# Fitting a minibinder to an MpsC family protein

How does a small helical protein cover a patch of oily side chains while also accommodating the charges around it? That is the problem posed by this largely helical site on a Na-translocating system MpsC family protein from Aeribacillus. Nonpolar groups gain from being hidden from water, whereas charged groups need water or a polar partner.

Target sequence: MFSQYILEVKDIIAQKLPPTLGDLKQAIMREYNQVNQMIFKVGVIEQKVNIFDNNILILAKHRRIPVLKIIDESDGALSNTVDRILIEKSKALLQKNFGERFGFEIQLILKDYIASKEMSVTLILLDKNVEEYLTG

Starting minibinder, 77 residues: QSSESLRELIQQLIDIIQILLKGMEGPGGFRRILEELRDELENNDLDEEEQEALFRILIQLLRVVAAEVERQERERQ

Predicted structure:
């Protein structure tokens, strides 16, 4: 009796229901966290993903790599250059991973980090509405 | 409020330089130098003066690598 119910639920799931927008948001959050850990070597403390039309807006809180704060004191030009390059590396990795994981065709990524607020803003523009990727 | 040990700051520099080197065109000399410096840090009991010297060398290496990344970016445009 109980085993029969479990098998029936698995069959319903196997009918290839498209991922919901909520499921996609969670997958985007996971992938963003992986990129952030790889590039900035820190975990994301807080994250919010907003999807509207063909836009994905990610607000994320994370610490800056502490040695960059040390460099600020003696060579702010160097620390700023490193910050910019790390952002470019993160954008490239996001584009690669989002394309591979979700099939996204990304038109552009805008990204900036505000050190005084420990906040990053990432805007990802797709070729079509995000909902069109849910039908796969 | 939190203070990082010098060893932690050195590790952070190594990590940053490794990220900058990914995808860089050219000889792998920077990668070999960095790997040797990391091995020195991990396999030897460096005193504070030795760690300070390593930190300064890594800052110089970071400066050189960052400049080379920017140079390569300009050539791709």
């Amino acid at each position: 009796m109980f085993s029969q119910y479990i098998l029936e639920v698995k069959d319903i799931i196997a009918q290839k229901l498209p991922p919901t927008l909520g499921d996609l948001k969670q997958a985007i959050m996971r992938e963003y966290n992986q990129v952030n850990q790889m590039i900035f070597k820190v975990g994301v403390i807080e994250q919010k993903v907003n999807i509207f039309d063909n836009n994905i807006l990610i607000l994320a809180k994370h610490r800056r790599i502490p040695v960059l704060k040390i460099i600020d004191e003696s060579d702010g030009a160097l620390s700023n250059t490193v910050d910019r390059i790390l952002i470019e590396k993160s954008k490239a990795l996001l584009q690669k991973n989002f394309g591979e994981r979700f099939g996204f065709e990304i038109q552009l990524i805008l990204k900036d980090y505000i050190a005084s607020k420990e906040m990053s803003v990432t805007l990802i523009l797709l070729d079509k509405n995000v909902e069109e990727y849910l039908t796969g | 409020q939190s203070s990082e040990s010098l060893r932690e700051l050195i590790q952070q520099l190594i990590d940053i330089i490794q990220i900058l080197l990914k995808g860089m065109e050219g000889p792998g000399g920077f990668r070999r130098i960095l790997e040797e410096l990391r091995d020195e840090l991990e396999n030897n009991d460096l005193d504070e003066e030795e760690q300070e010297a390593l930190f300064r060398i890594l800052i110089q290496l970071l400066r050189v690598v960052a400049a080379e990344v920017e140079r390569q970016e300009r050539e791709r445009q």

The binder meets the target mainly through its helices 1 and 3. Each trial mutates the template, meaning the best design so far, and is compared with it. All structures and outcomes here come from computational prediction and assessment of the interface, not from measurement.

## The end of helix 1

Trial 1. What follows from L to F at position 20, in helix 1?

Result: The mutation is predicted to boost binding and enters the template. L20 rests against target I85 and L86, and F20 also reaches V82, so the larger ring probably fills this nonpolar patch better. The gain comes even though binder I19 loses target L86 and binder K22 loses its backbone hydrogen bond to target K89.

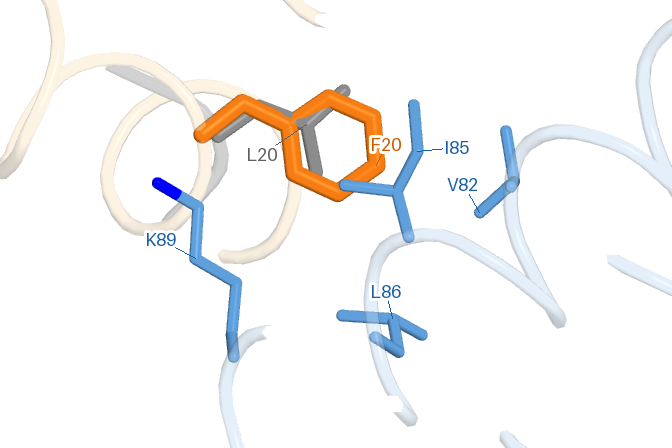
L to F at position 20, with the old side chain gray, the new one orange, and target V82, I85, L86 and K89 blue. Dashes in these pictures mark polar contacts in a single prediction; the text follows the consensus of the predictions, so the two can differ.

Trial 2. What happens with I to V at position 19 and K to V at position 22, in the adjoining loop?

Result: The pair is predicted to be advantageous, and both are kept. I19 touches only target I39, while V19 also meets K89. K22 has no stable partner in the template, but V22 restores the backbone hydrogen bond to target K89. Either mutation could be responsible.

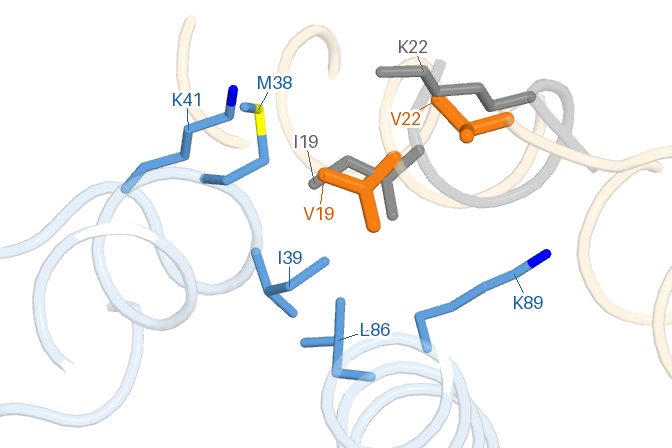
I to V at position 19 and K to V at position 22, with target M38, I39, K41, L86 and K89.

## Helix 1 and its neighbors

Trial 3. How does L to Y at position 9, early in helix 1, fare?

Result: It is predicted to be tolerated, with binding about unchanged, so the template keeps L9. Tyrosine retains leucine's contacts with target V67 and I70 and adds P66, but the wider footprint brings no clear benefit.

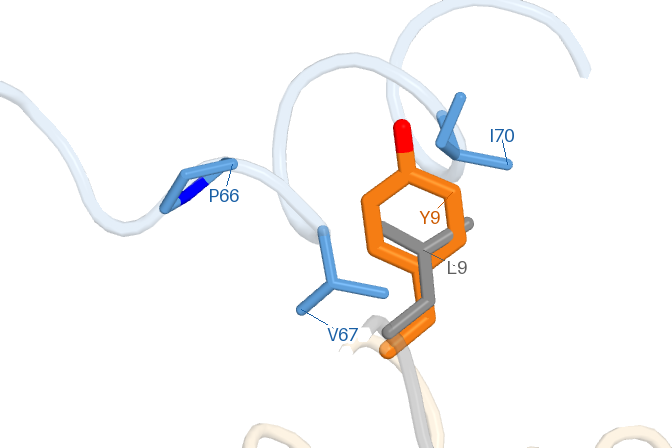
L to Y at position 9, beside target P66, V67 and I70.

Trial 4. What comes of F to M at position 20 with F to P at position 55, in helix 3?

Result: Together they are predicted to diminish binding, and neither is kept. M20 holds target V82 and I85 but loses L86 and the backbone hydrogen bond to K89, while P55 gives up the contact with target V67. Binder E4, V19 and I59 also lose target P66, K89 and I71, respectively. Removing the rings and straining a helix with proline could both contribute.

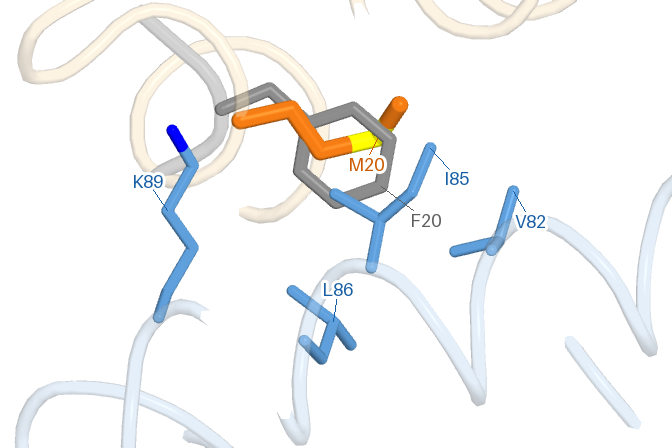
F to M at position 20, with target V82, I85, L86 and K89.

Trial 5. What is the effect of E to D at position 4, in the loop before helix 1?

Result: Predicted binding is essentially unchanged, and E4 stays. Both acids touch target P66, but the shorter aspartate loses the salt bridge to target R63, which suggests that this bridge contributes little.

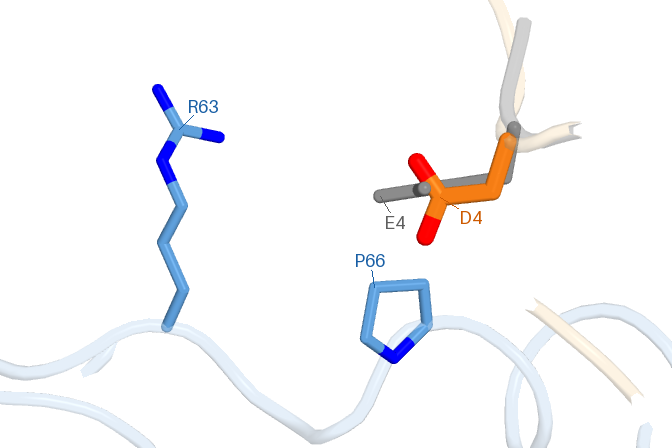
E to D at position 4, near target R63 and P66.

Trial 6. What does F to H at position 20 do?

Result: It is predicted to be severely damaging and is discarded. F20 lies against target V82, I85 and L86, whereas the variant cannot be placed reliably on the target. Histidine is also a ring, but probably too polar for these neighbors.

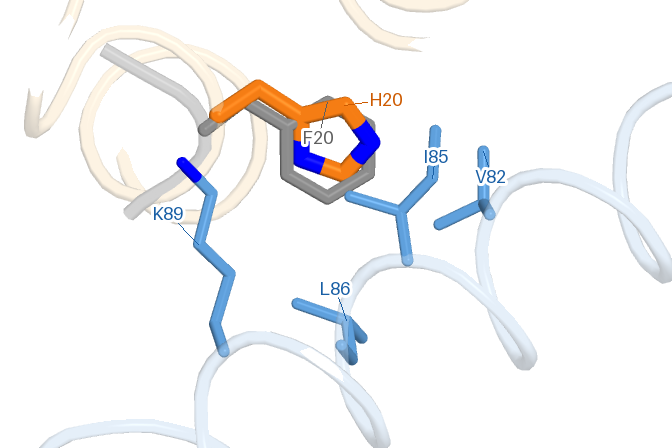
F to H at position 20, with target V82, I85, L86 and K89.

## The paired faces of helices 1 and 3

Trial 7. How does the binder respond to R to I at position 63, in helix 3?

Result: Binding is predicted to diminish sharply, so arginine stays. Binder R63 forms a salt bridge with target D75. Isoleucine trades this for contact with target L78, and binder I16 gains target V82. The added nonpolar contact apparently cannot replace the charge pair.

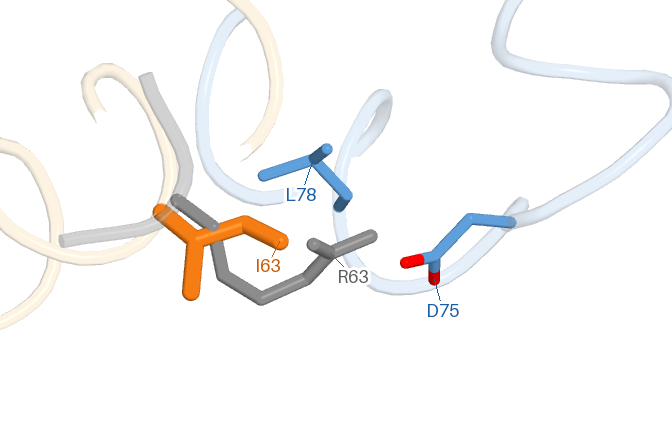
R to I at binder position 63, beside target D75 and L78.

Trial 8. What about L to R at position 13, in helix 1, with A to V at position 66, in helix 3?

Result: The combination is predicted to be highly damaging and is dropped. In the template, L13 sits against target V67, and A66 grazes target L78, T81 and I85. The variant has no dependable bound arrangement. A charge on a nonpolar surface, crowding at position 66, or both may be the cause.

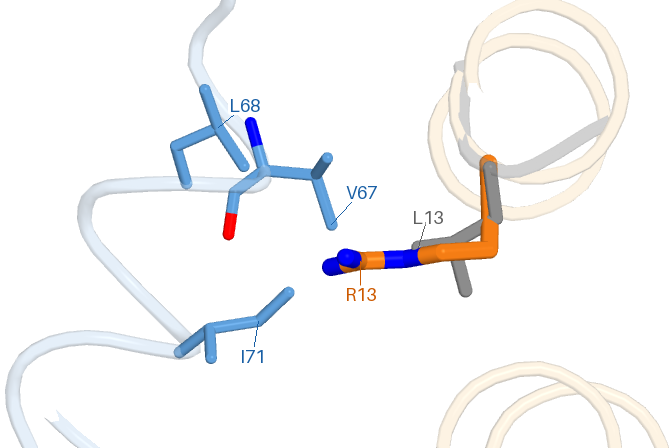
L to R at position 13, with the variant laid onto the earlier design's pose beside target V67, L68 and I71.

Trial 9. What happens when L to Y at position 9 comes with Q to E at position 18, also in helix 1?

Result: This pair is predicted to boost binding, and both join the template. Y9 again adds target P66 to V67 and I70, while neither Q18 nor E18 has a lasting target contact. Since Y9 alone is neutral, E18 appears to matter, by itself or together with Y9, though the contacts do not show how.

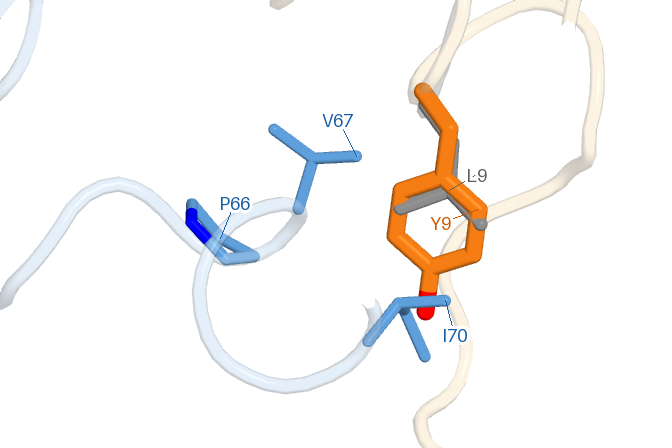
L to Y at position 9, with target P66, V67 and I70.

Trial 10. What follows from L to P at position 62, in helix 3?

Result: The mutation is predicted to diminish binding greatly and is not kept. L62 nestles against target L78 and V82, which proline only brushes. Proline also lacks the backbone hydrogen that a helix uses for bonding, so it may distort helix 3.

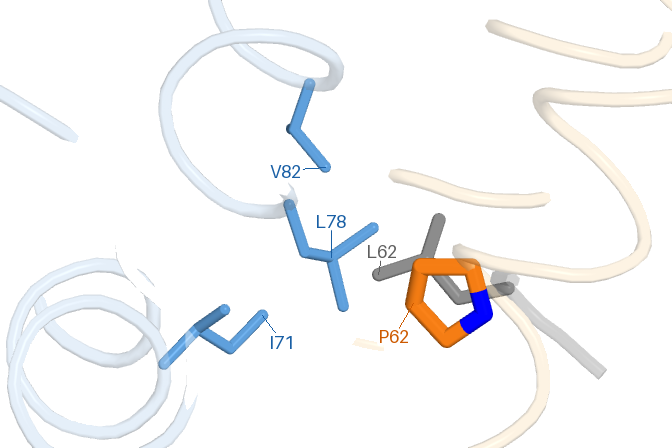
L to P at position 62, near target I71, L78 and V82.

Trial 11. How do I to N at position 16, in helix 1, and V to I at position 69, in helix 3, fare together?

Result: They are predicted to be very damaging, and the template stands. I16 fits against target I65, L68 and V82, whereas N16 only skims I65, V82 and L86. Binder V19 also loses target L86 and K89, while position 69 keeps target I85. A polar amide among nonpolar groups is a plausible cause, but the two mutations are not separated.

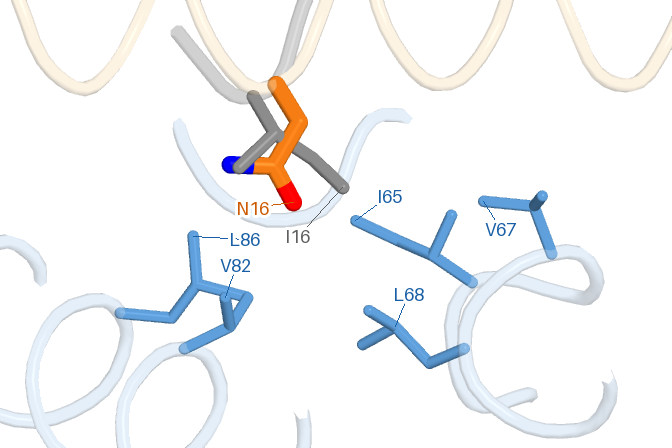
I to N at position 16, with target I65, V67, L68, V82 and L86.

Trial 12. What does V to P at position 19 do?

Result: A steep loss of binding is predicted, so V19 remains. Valine contacts target I39, L86 and K89, but the proline variant finds no convincing placement. Proline may disturb the end of helix 1, which also carries binder F20.

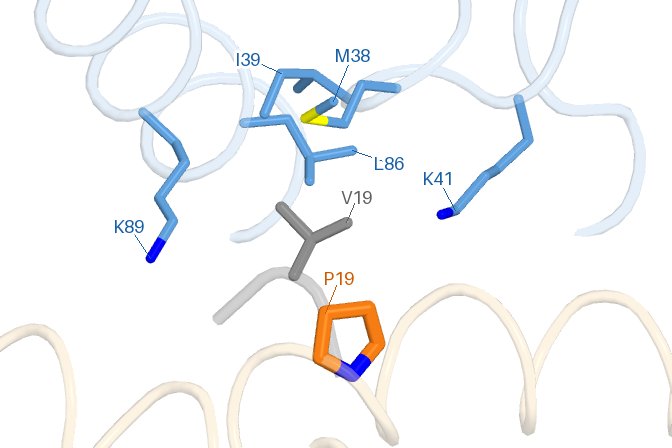
V to P at position 19, with target M38, I39, K41, L86 and K89.

Trial 13. What comes of L to F at position 62 with R to Q at position 63?

Result: The pair is predicted to be severely damaging and is set aside. In the template, L62 meets target L78 and V82, and binder R63 pairs with target D75. How the variant would sit is uncertain. The ring may be too bulky, and neutral glutamine cannot form a salt bridge, so either could be at fault.

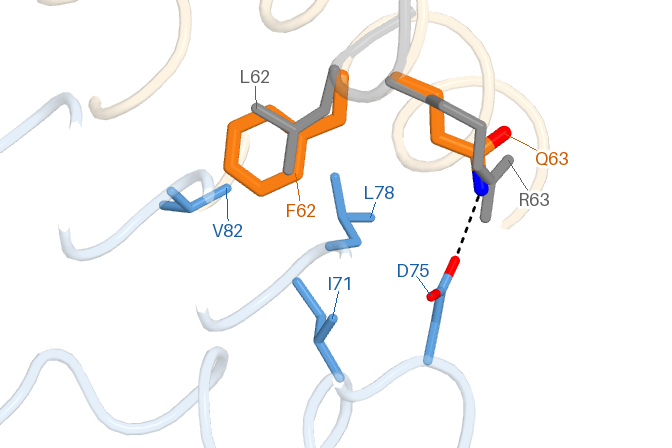
L to F at position 62 and R to Q at position 63, with target I71, D75, L78 and V82.

## The periphery and the patch around target I85

Trial 14. What is the effect of N to P at position 44, in a loop, with E to R at position 48, in helix 3?

Result: The two are predicted to be advantageous and are carried forward. Neither position engages the target consistently before or after, so contacts do not explain the gain. A stiffer loop or altered charge is a possible reason.

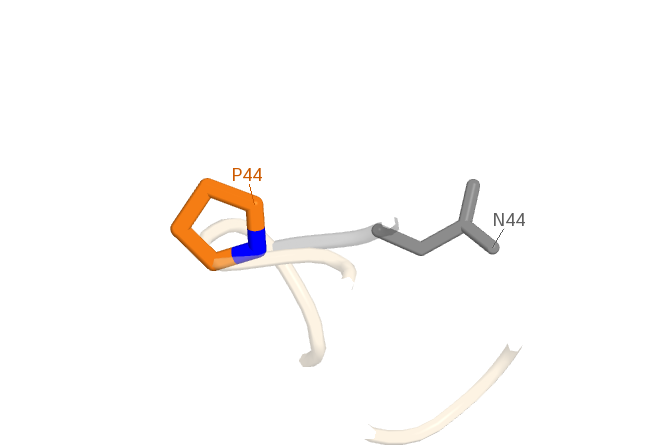
N to P at position 44, with the old binder laid onto the new pose and no target residue close enough to draw.

Trial 15. How does F to Q at position 20 fare?

Result: It is predicted to diminish binding markedly, and F20 stays. Glutamine keeps target I85 and the backbone hydrogen bond to K89 but loses V82 and L86. Binder I16 also loses target V82. This suggests that the value of F20 lies largely in its broad nonpolar surface.

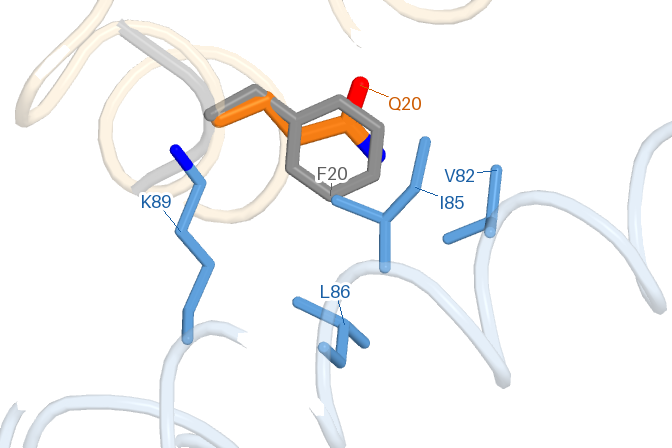
F to Q at position 20, with target V82, I85, L86 and K89.

Trial 16. What happens with V to L at position 69?

Result: The mutation is predicted to be damaging and is left out. Both side chains lean on target I85, so the contacts offer no explanation. Compact valine may simply fit the space better.

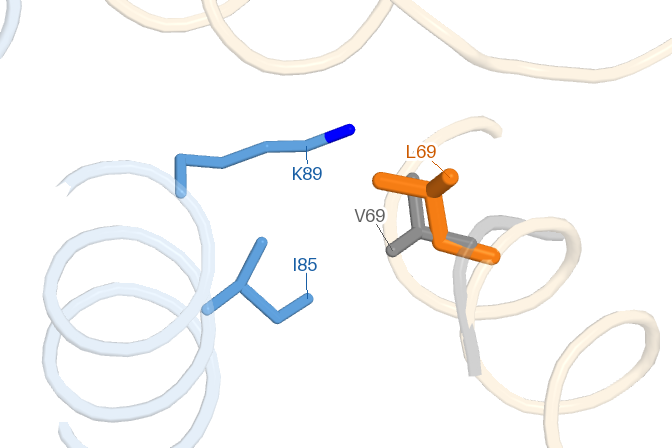
V to L at position 69, near target I85 and K89.

Trial 17. What follows from G to E at position 29, in helix 2?

Result: It is predicted to boost binding and enters the template. Neither residue makes a persistent target contact, leaving the cause open. Glutamate favors helices more than glycine does and may steady the fold.

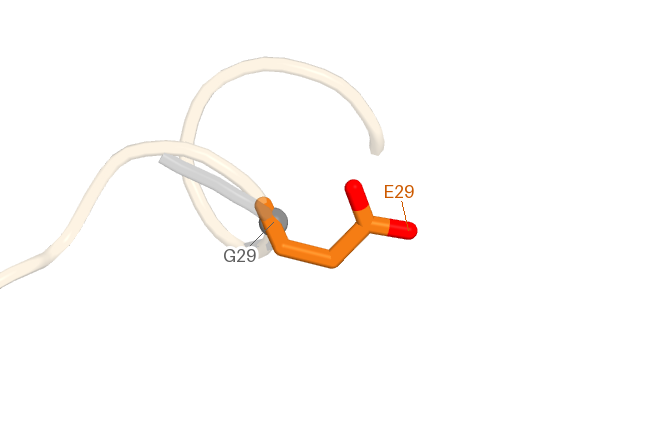
G to E at position 29, with no target residue close enough to draw.

## The interface as a whole

The best design overall is the template after trial 17, predicted to bind far better than the start and with a confidently modelled interface. Its new residues are Y9, E18, V19, F20, V22, E29, P44 and R48.

Final sequence: QSSESLREYIQQLIDIIEVFLVGMEGPGEFRRILEELRDELENPDLDREEQEALFRILIQLLRVVAAEVERQERERQ

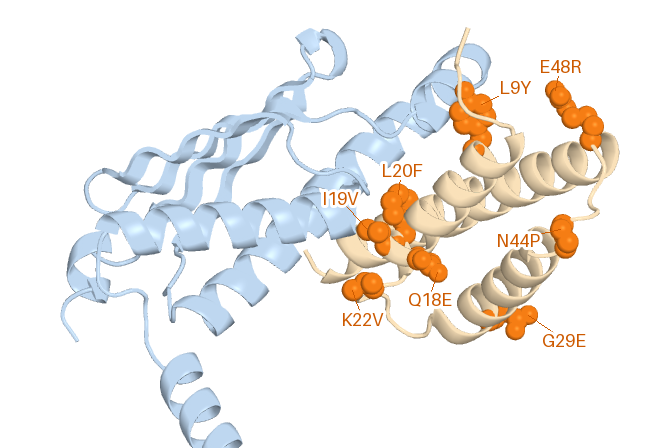
The final complex, with the target pale blue, the binder pale orange and side chains that differ from the start as orange spheres.

The predictions favor a nonpolar face spanning helices 1 and 3. Phenylalanine is the best residue tried at binder position 20, covering target V82, I85 and L86. Aliphatic binder residues L13, I16, V19 and L62 continue that face, along with Y9, F55 and I59, and valine is preferred to leucine at position 69.

Among polar contacts, the predictions favor arginine at binder position 63, opposite target D75, while the salt bridge from binder E4 seems dispensable. The model also retains salt bridges from binder E70 and E73 to target R84 and a hydrogen bond from binder Q12 to the target V67 backbone, though no trial tests them. Positions outside the interface, such as 29, can help too. The predictions argue against polar or charged side chains on the nonpolar face, proline within the contacting helices, and leaving target D75 without its positive partner.